The target was a phosphotransferase system EIIB component type 2/3 domain-containing protein from Bacillota.

Target sequence: MNRKPLVLVVCGAGTLTSVIASQGVEQGLKKRGITDVEIKVGRLDDIGRYADRITVLVASMNIRQKYDFPVINAISFLTGDEDGQERVVDKVADILKNK

Starting minibinder: GFVEEFVEEIAELMYEVFREPFGVSDDDIDDFIDLLRDVLEDADSEEDLIRRYRRFQRRHRPIFRRWLRR

All structures and outcomes here were computed from predictions of the binding interface, not measured.

The first step made F6Y, E46L and L68Y. Binder Phe6 lay against target Leu16 and Thr17, while the other two positions only grazed the target. Once these mutations were made, the predicted interaction was undermined. The new Tyr6 traded target Thr17 for Thr15, and binder Ile10 also lost Thr17, so poorer coverage of that threonine may have contributed. The starting design remained the baseline.

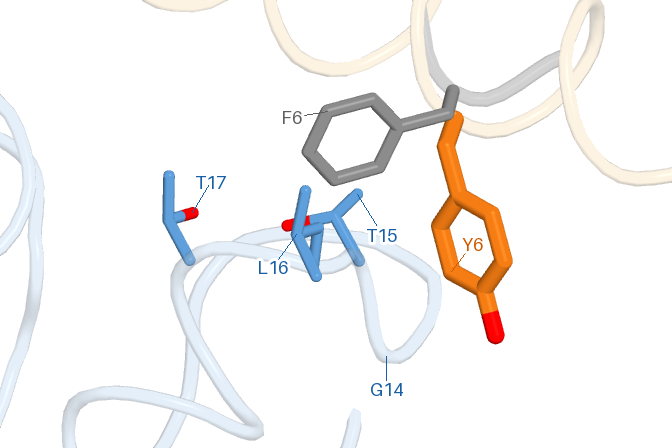
F6Y near target Thr15, Leu16 and Thr17, with the old side chain gray, the new one orange and target residues blue. The close-ups each come from a single predicted structure, whose polar contacts are dashed; the text counts only contacts that most of the models share.

Next came E16D, F32Y and R54Y. Binder Glu16 brushed target Met61 and Asn62, binder Arg54 brushed target Ile20 and Gln23, and position 32 had no lasting contact. Predicted recognition of the target deteriorated. The new Tyr54 leaned on target Ile20, but losses elsewhere, including binder Arg61's hydrogen bond to the target's Gly80 backbone, may have outweighed the gains.

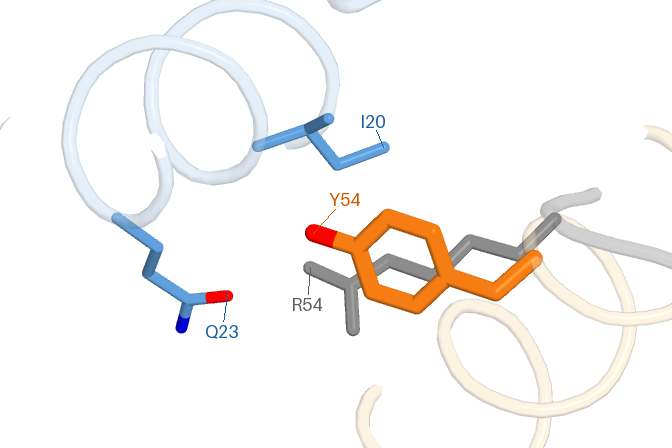
R54Y beside target Ile20 and Gln23.

F6N, L13I and E46F replaced two neighbors of target Leu16, along with binder Leu13, which rested on target Met61 and Leu78. With these in place, the binder roughly matched the baseline in prediction and was not kept. Its Asn6 hydrogen-bonded to target Thr15 and the Leu16 backbone, its Ile13 met target Cys11, Thr17 and Leu78, and its Phe46 covered target Thr15, Leu16 and Val19. Extra contacts alone apparently gave no advantage.

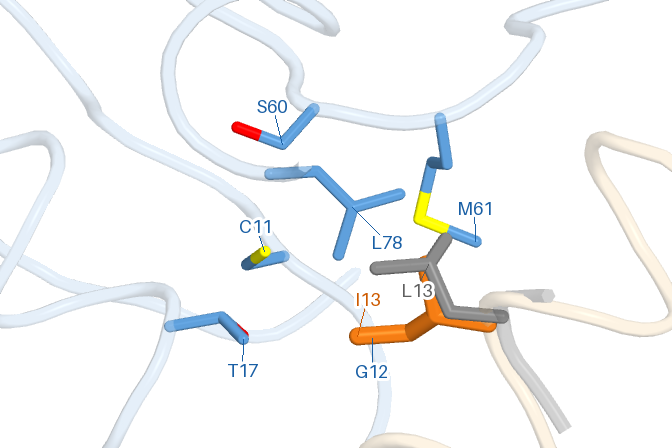
L13I among target Cys11, Thr17, Met61 and Leu78.

The next step combined F18Y, I50P and Y53E. Binder Phe18 skimmed target Ile75, Leu78 and Thr79, while in helix 3, binder Ile50 touched target Ile20 and binder Tyr53 hydrogen-bonded to the target's Leu78 backbone. The predicted result was a large regression, with no reliable placement of the binder. Proline tends to break helices and glutamate suits greasy surfaces poorly, so either could have been responsible.

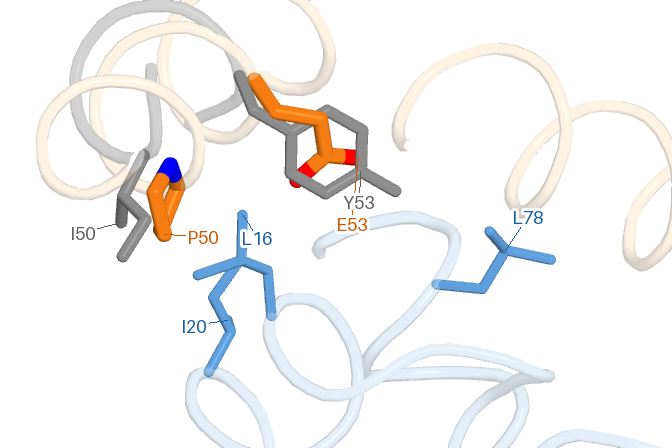
Y53E and I50P laid onto the earlier design's pose, near target Leu16, Ile20 and Leu78.

P21Y, E46Y and Y53A changed the same tyrosine, plus binder Pro21 and Glu46, which lightly touched target Asn62 and Leu16, respectively. Once they were made, the modelled interaction weakened. The binding arrangement was uncertain, though alanine may have left a gap where the ring had been.

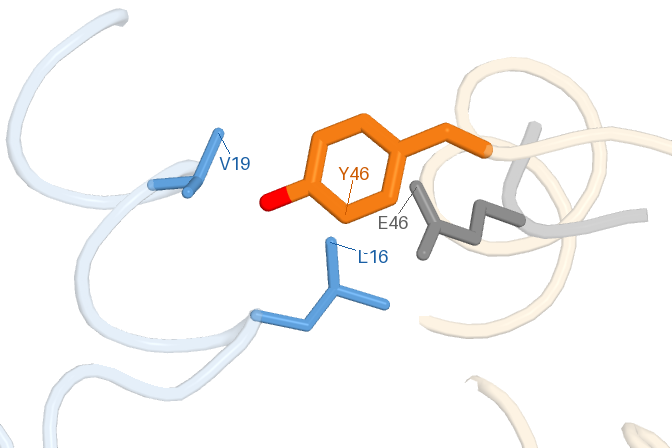
E46Y beside target Leu16 and Val19.

Then came E9Y, Q57A and L68Y. Binder Glu9 sat against target Gly14, binder Gln57 hydrogen-bonded to the target backbone at Phe77 and Leu78, and binder Leu68 grazed target Ile75 and Thr79. Predicted recognition continued about unaltered, and the baseline stayed. In a shifted pose, the new Tyr9 reached target Cys11, Ala13, Thr17 and Ser60, and the new Tyr68 hydrogen-bonded to target Thr79, perhaps offsetting the contacts lost at position 57.

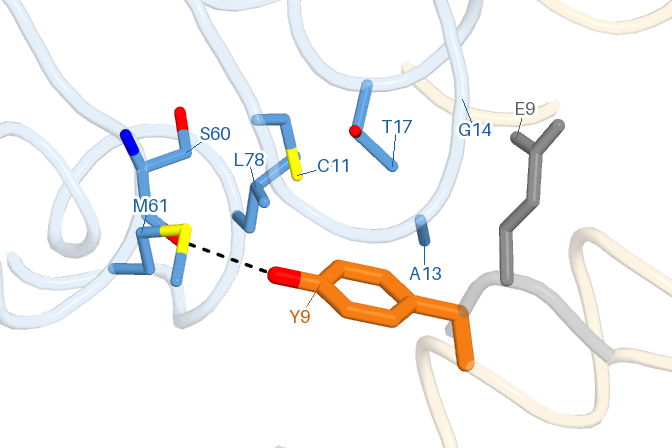
E9Y among target Cys11, Ala13, Thr17 and Ser60.

L13I, P21R and Y53F altered the binder's leucine on target Met61 and Leu78, its proline near target Asn62, and its tyrosine bonded to the target backbone. With these in place, the binder was predicted to outperform the baseline, and all three were carried forward. The pose shifted: binder Ile13 settled on target Ile75 and Leu78, binder Phe53 met target Ile20, and binder Glu9 gained a hydrogen bond to target Thr17. The new Arg21 made no steady contact. Shedding the hydroxyl plausibly suited the ring to this nonpolar patch, though no mutation was tested alone.

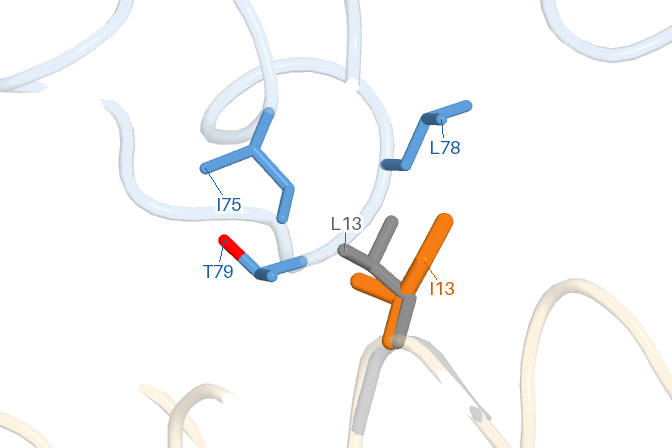
L13I near target Ile75, Leu78 and Thr79, with the old binder laid onto the new pose.

E9Y, F18T and L68R followed. Binder Glu9 now hydrogen-bonded to target Thr17 and the Gly14 backbone, while binder Phe18 and Leu68 rested on target Thr79 and Asp81, respectively. The prediction showed a steep regression and no dependable pose. E9Y had been tolerated earlier, so its new companions or the changed baseline probably mattered.

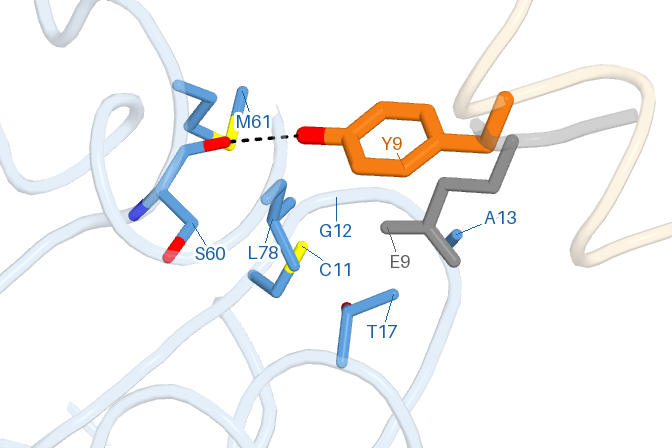
E9Y with target Cys11, Ala13, Thr17 and Met61.

E9I, E16Y and R61Y replaced that same glutamate, binder Glu16 at the fringe of target Asn62 and Ile75, and binder Arg61, salt-bridged to target Glu82. Once they were made, the predicted interaction suffered. The new Ile9 touched only target Ala13, position 16 had no steady partner, and target Glu82 lost its salt bridges to binder positions 61 and 65. Simple packing seemed a poor substitute for those polar bonds.

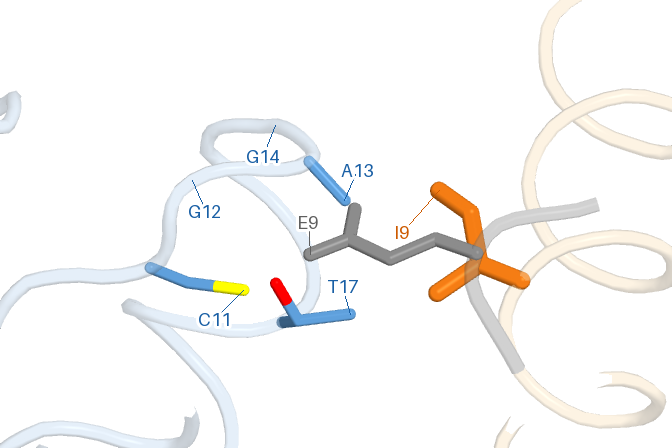
E9I near target Ala13, Gly14 and Thr17.

The next mutations were E16R, R54Q and Q57M. Binder Glu16 was peripheral, but binder Arg54 hydrogen-bonded to target Gln23, and binder Gln57 to the target's Phe77 and Leu78 backbone. Predicted recognition deteriorated sharply, leaving no trustworthy pose. Disturbing both helix 3 anchors together may have been costly, since methionine cannot donate glutamine's hydrogen bonds.

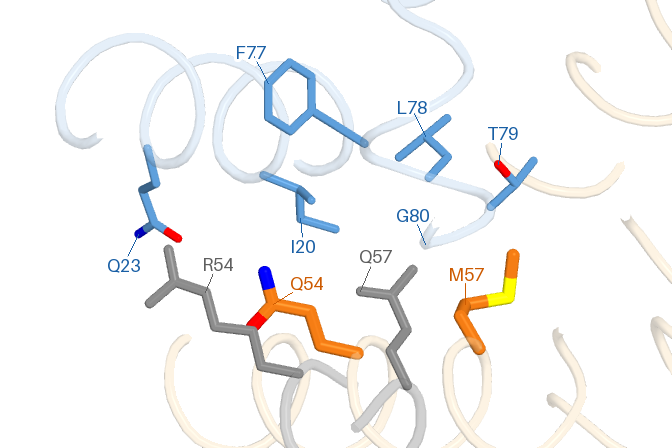
Q57M and R54Q near target Gln23, Phe77 and Leu78.

L49V, I50L and R61H changed binder residues that respectively grazed target Leu16, lay on Val19 and Ile20, and paired with Glu82. With these in place, the modelled binder underperformed the baseline. Its Val49 and Leu50 both pressed on target Leu16, but its His61 offered target Glu82 a hydrogen bond instead of a salt bridge. That exchange, and binder Glu9's lost bond to target Gly14, may have outweighed the added packing.

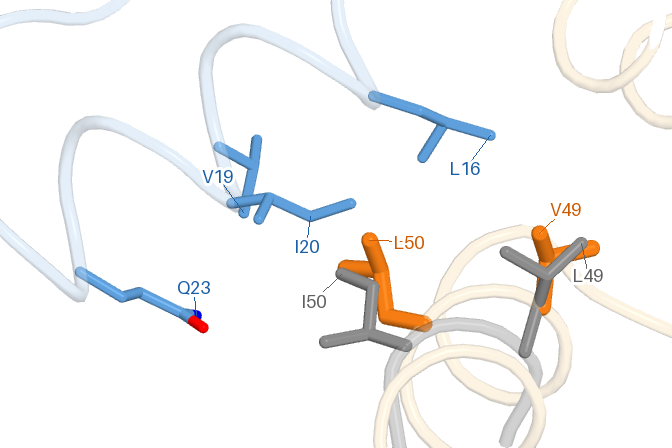
I50L and L49V beside target Leu16, Val19 and Ile20.

E5D, F32L and E41R involved only binder residues without steady target contacts. The computed result was an improvement, and this design became the baseline. The replacements made no steady contacts either, and binder Phe64 eased away from target Thr79, so the contacts did not explain the gain.

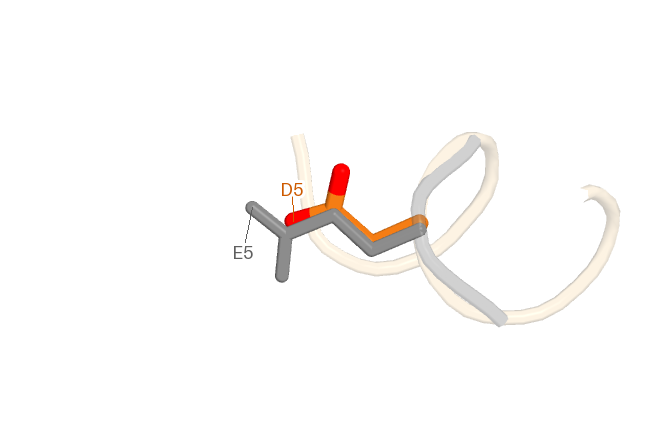
E5D, with no target residue close enough to draw.

Next were F6V, R21V and L68N. Binder Phe6 spanned target Leu16, Thr17 and Ile20, binder Leu68 touched target Asp81, and position 21 had no regular partner. Once the mutations were made, the predicted interaction was badly undermined, and the binder could not be placed with confidence. Valine may have offered neither the ring's reach nor the hydrogen bonds asparagine had made there.

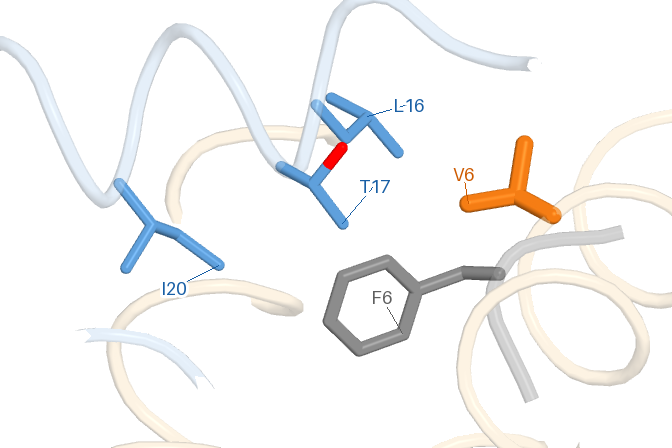
F6V laid onto the earlier design's pose, beside target Leu16, Thr17 and Ile20.

I13K, F18S and F64Q put polar groups where binder Ile13 met target Ile75 and Leu78, and where the two phenylalanines rested on or skimmed target Thr79. Predicted recognition fell steeply. The new Lys13 kept those neighbors and hydrogen-bonded to the target's Ser60 backbone, but binder positions 17 and 18 let go of target Thr79. Placing a charge on a greasy patch while shrinking the packing nearby was a likely cause.

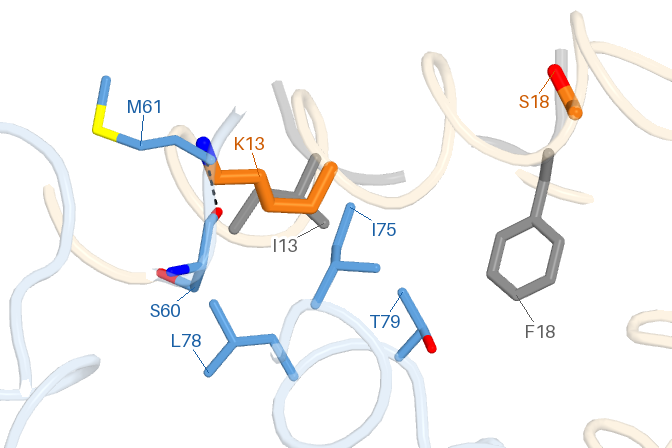
I13K and F18S near target Ser60, Ile75, Leu78 and Thr79.

F6Y, I13L and F53W varied the binder's two rings on target Ile20 and its isoleucine on target Ile75 and Leu78. With these in place, the binder was predicted to trail the baseline. The pose moved, bringing binder helix 1 onto target Met61. The new Trp53 reached target Ile20 and Leu78, but binder Tyr6 held only target Leu16, and binder Glu9 lost target Thr17. Even conservative changes seemed able to misalign the helix.

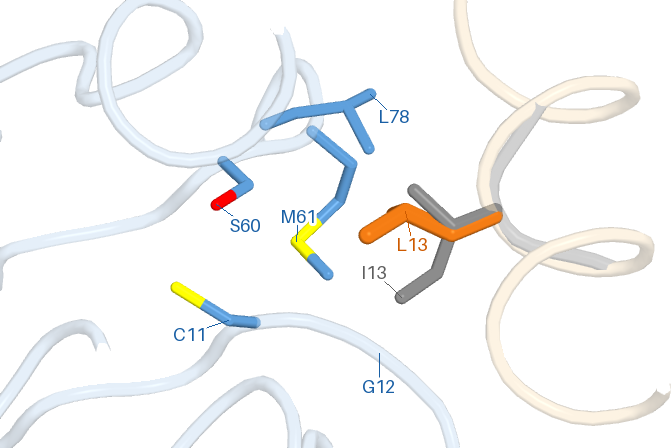
I13L near target Cys11, Ser60, Met61 and Leu78, with the old binder laid onto the new pose.

I13R, I50L and Q57S replaced the binder's isoleucines on the target's Ile75–Leu78 and Val19–Ile20 patches, plus its backbone-binding glutamine. The predicted outcome was a large regression, without a credible pose. As with lysine, a charge at position 13 may have been unwelcome, though the other mutations could have contributed.

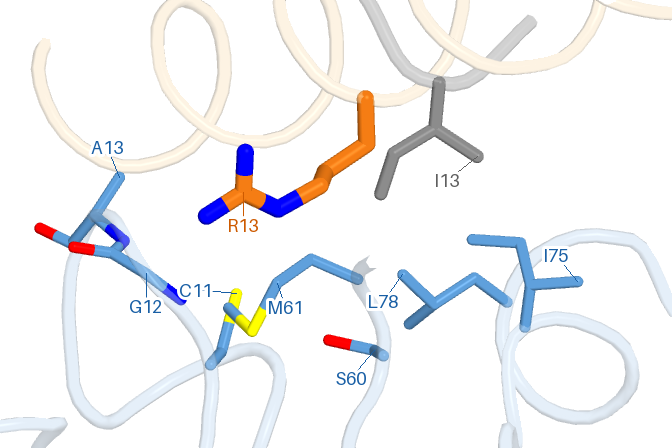
I13R among target Ser60, Met61, Ile75 and Leu78.

G1S, M14W and W67F changed three binder residues that lacked consistent contact with the target. Once they were made, the predicted interaction strengthened, and all three were kept. The new Trp14 hydrogen-bonded to the target's Leu78 backbone and lay against Thr79, while binder Glu9, Phe53 and Phe64 gained packing on target Ala13, Leu78 and Thr79, respectively. Tryptophan, a broad ring with a hydrogen-bond donor, was the only newcomer at the interface and a plausible contributor, but its effect was not isolated.

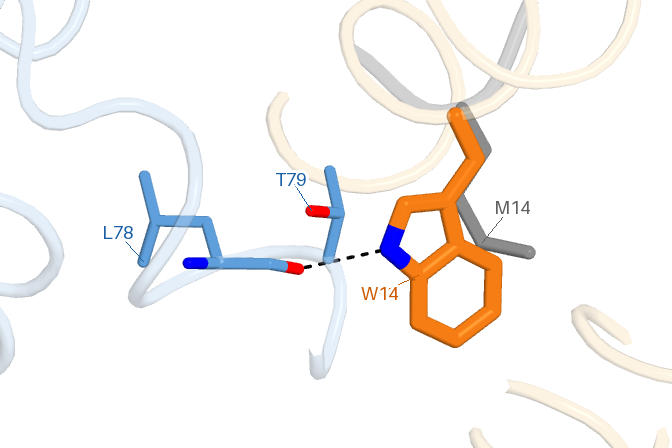
M14W beside target Leu78 and Thr79.

That design was the best overall, with a confidently modelled interface and a far better predicted interaction than the start. It carried G1S, E5D, L13I, M14W, P21R, F32L, E41R, Y53F and W67F.

Final sequence: SFVEDFVEEIAEIWYEVFRERFGVSDDDIDDLIDLLRDVLRDADSEEDLIRRFRRFQRRHRPIFRRFLRR

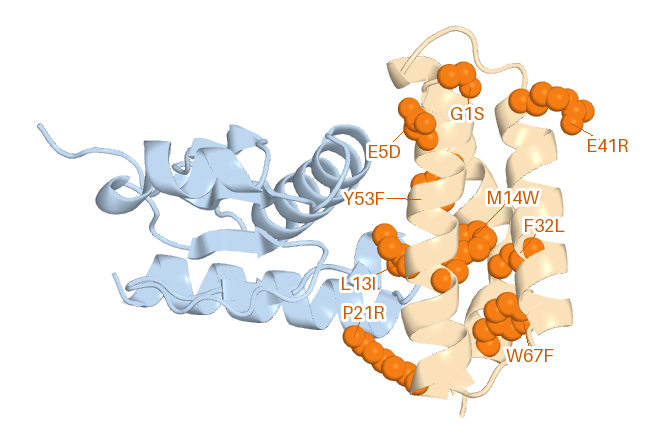
The final complex, with the target pale blue, the binder pale orange and side chains that differ from the start as orange spheres.

The predictions favored a binder whose first and third helices covered two largely nonpolar target patches. Binder Phe6, Ile50 and Phe53 supplied rings and a branched side chain for target Leu16, Thr17, Val19 and Ile20. Binder Ile10, Ile13, Trp14, Val17, Phe18 and Phe64 covered target Ile75, Leu78 and Thr79, with the tryptophan also bonding to the backbone.

Around that core, the models preferred matched polar partners: glutamate at binder position 9 for target Gly14 and Thr17, arginine at 54 for target Gln23, glutamine at 57 for the target's Phe77 backbone, and arginines at 61 and 65 for target Glu82.

Because mutations came in groups, the warnings were tentative. The predictions disfavored designs with a positive charge at binder position 13, proline or leucine at 50, small polar residues at 18, tyrosine or valine at 6, or alanine, glutamate or tryptophan at 53, as well as those that gave up a salt bridge to target Glu82.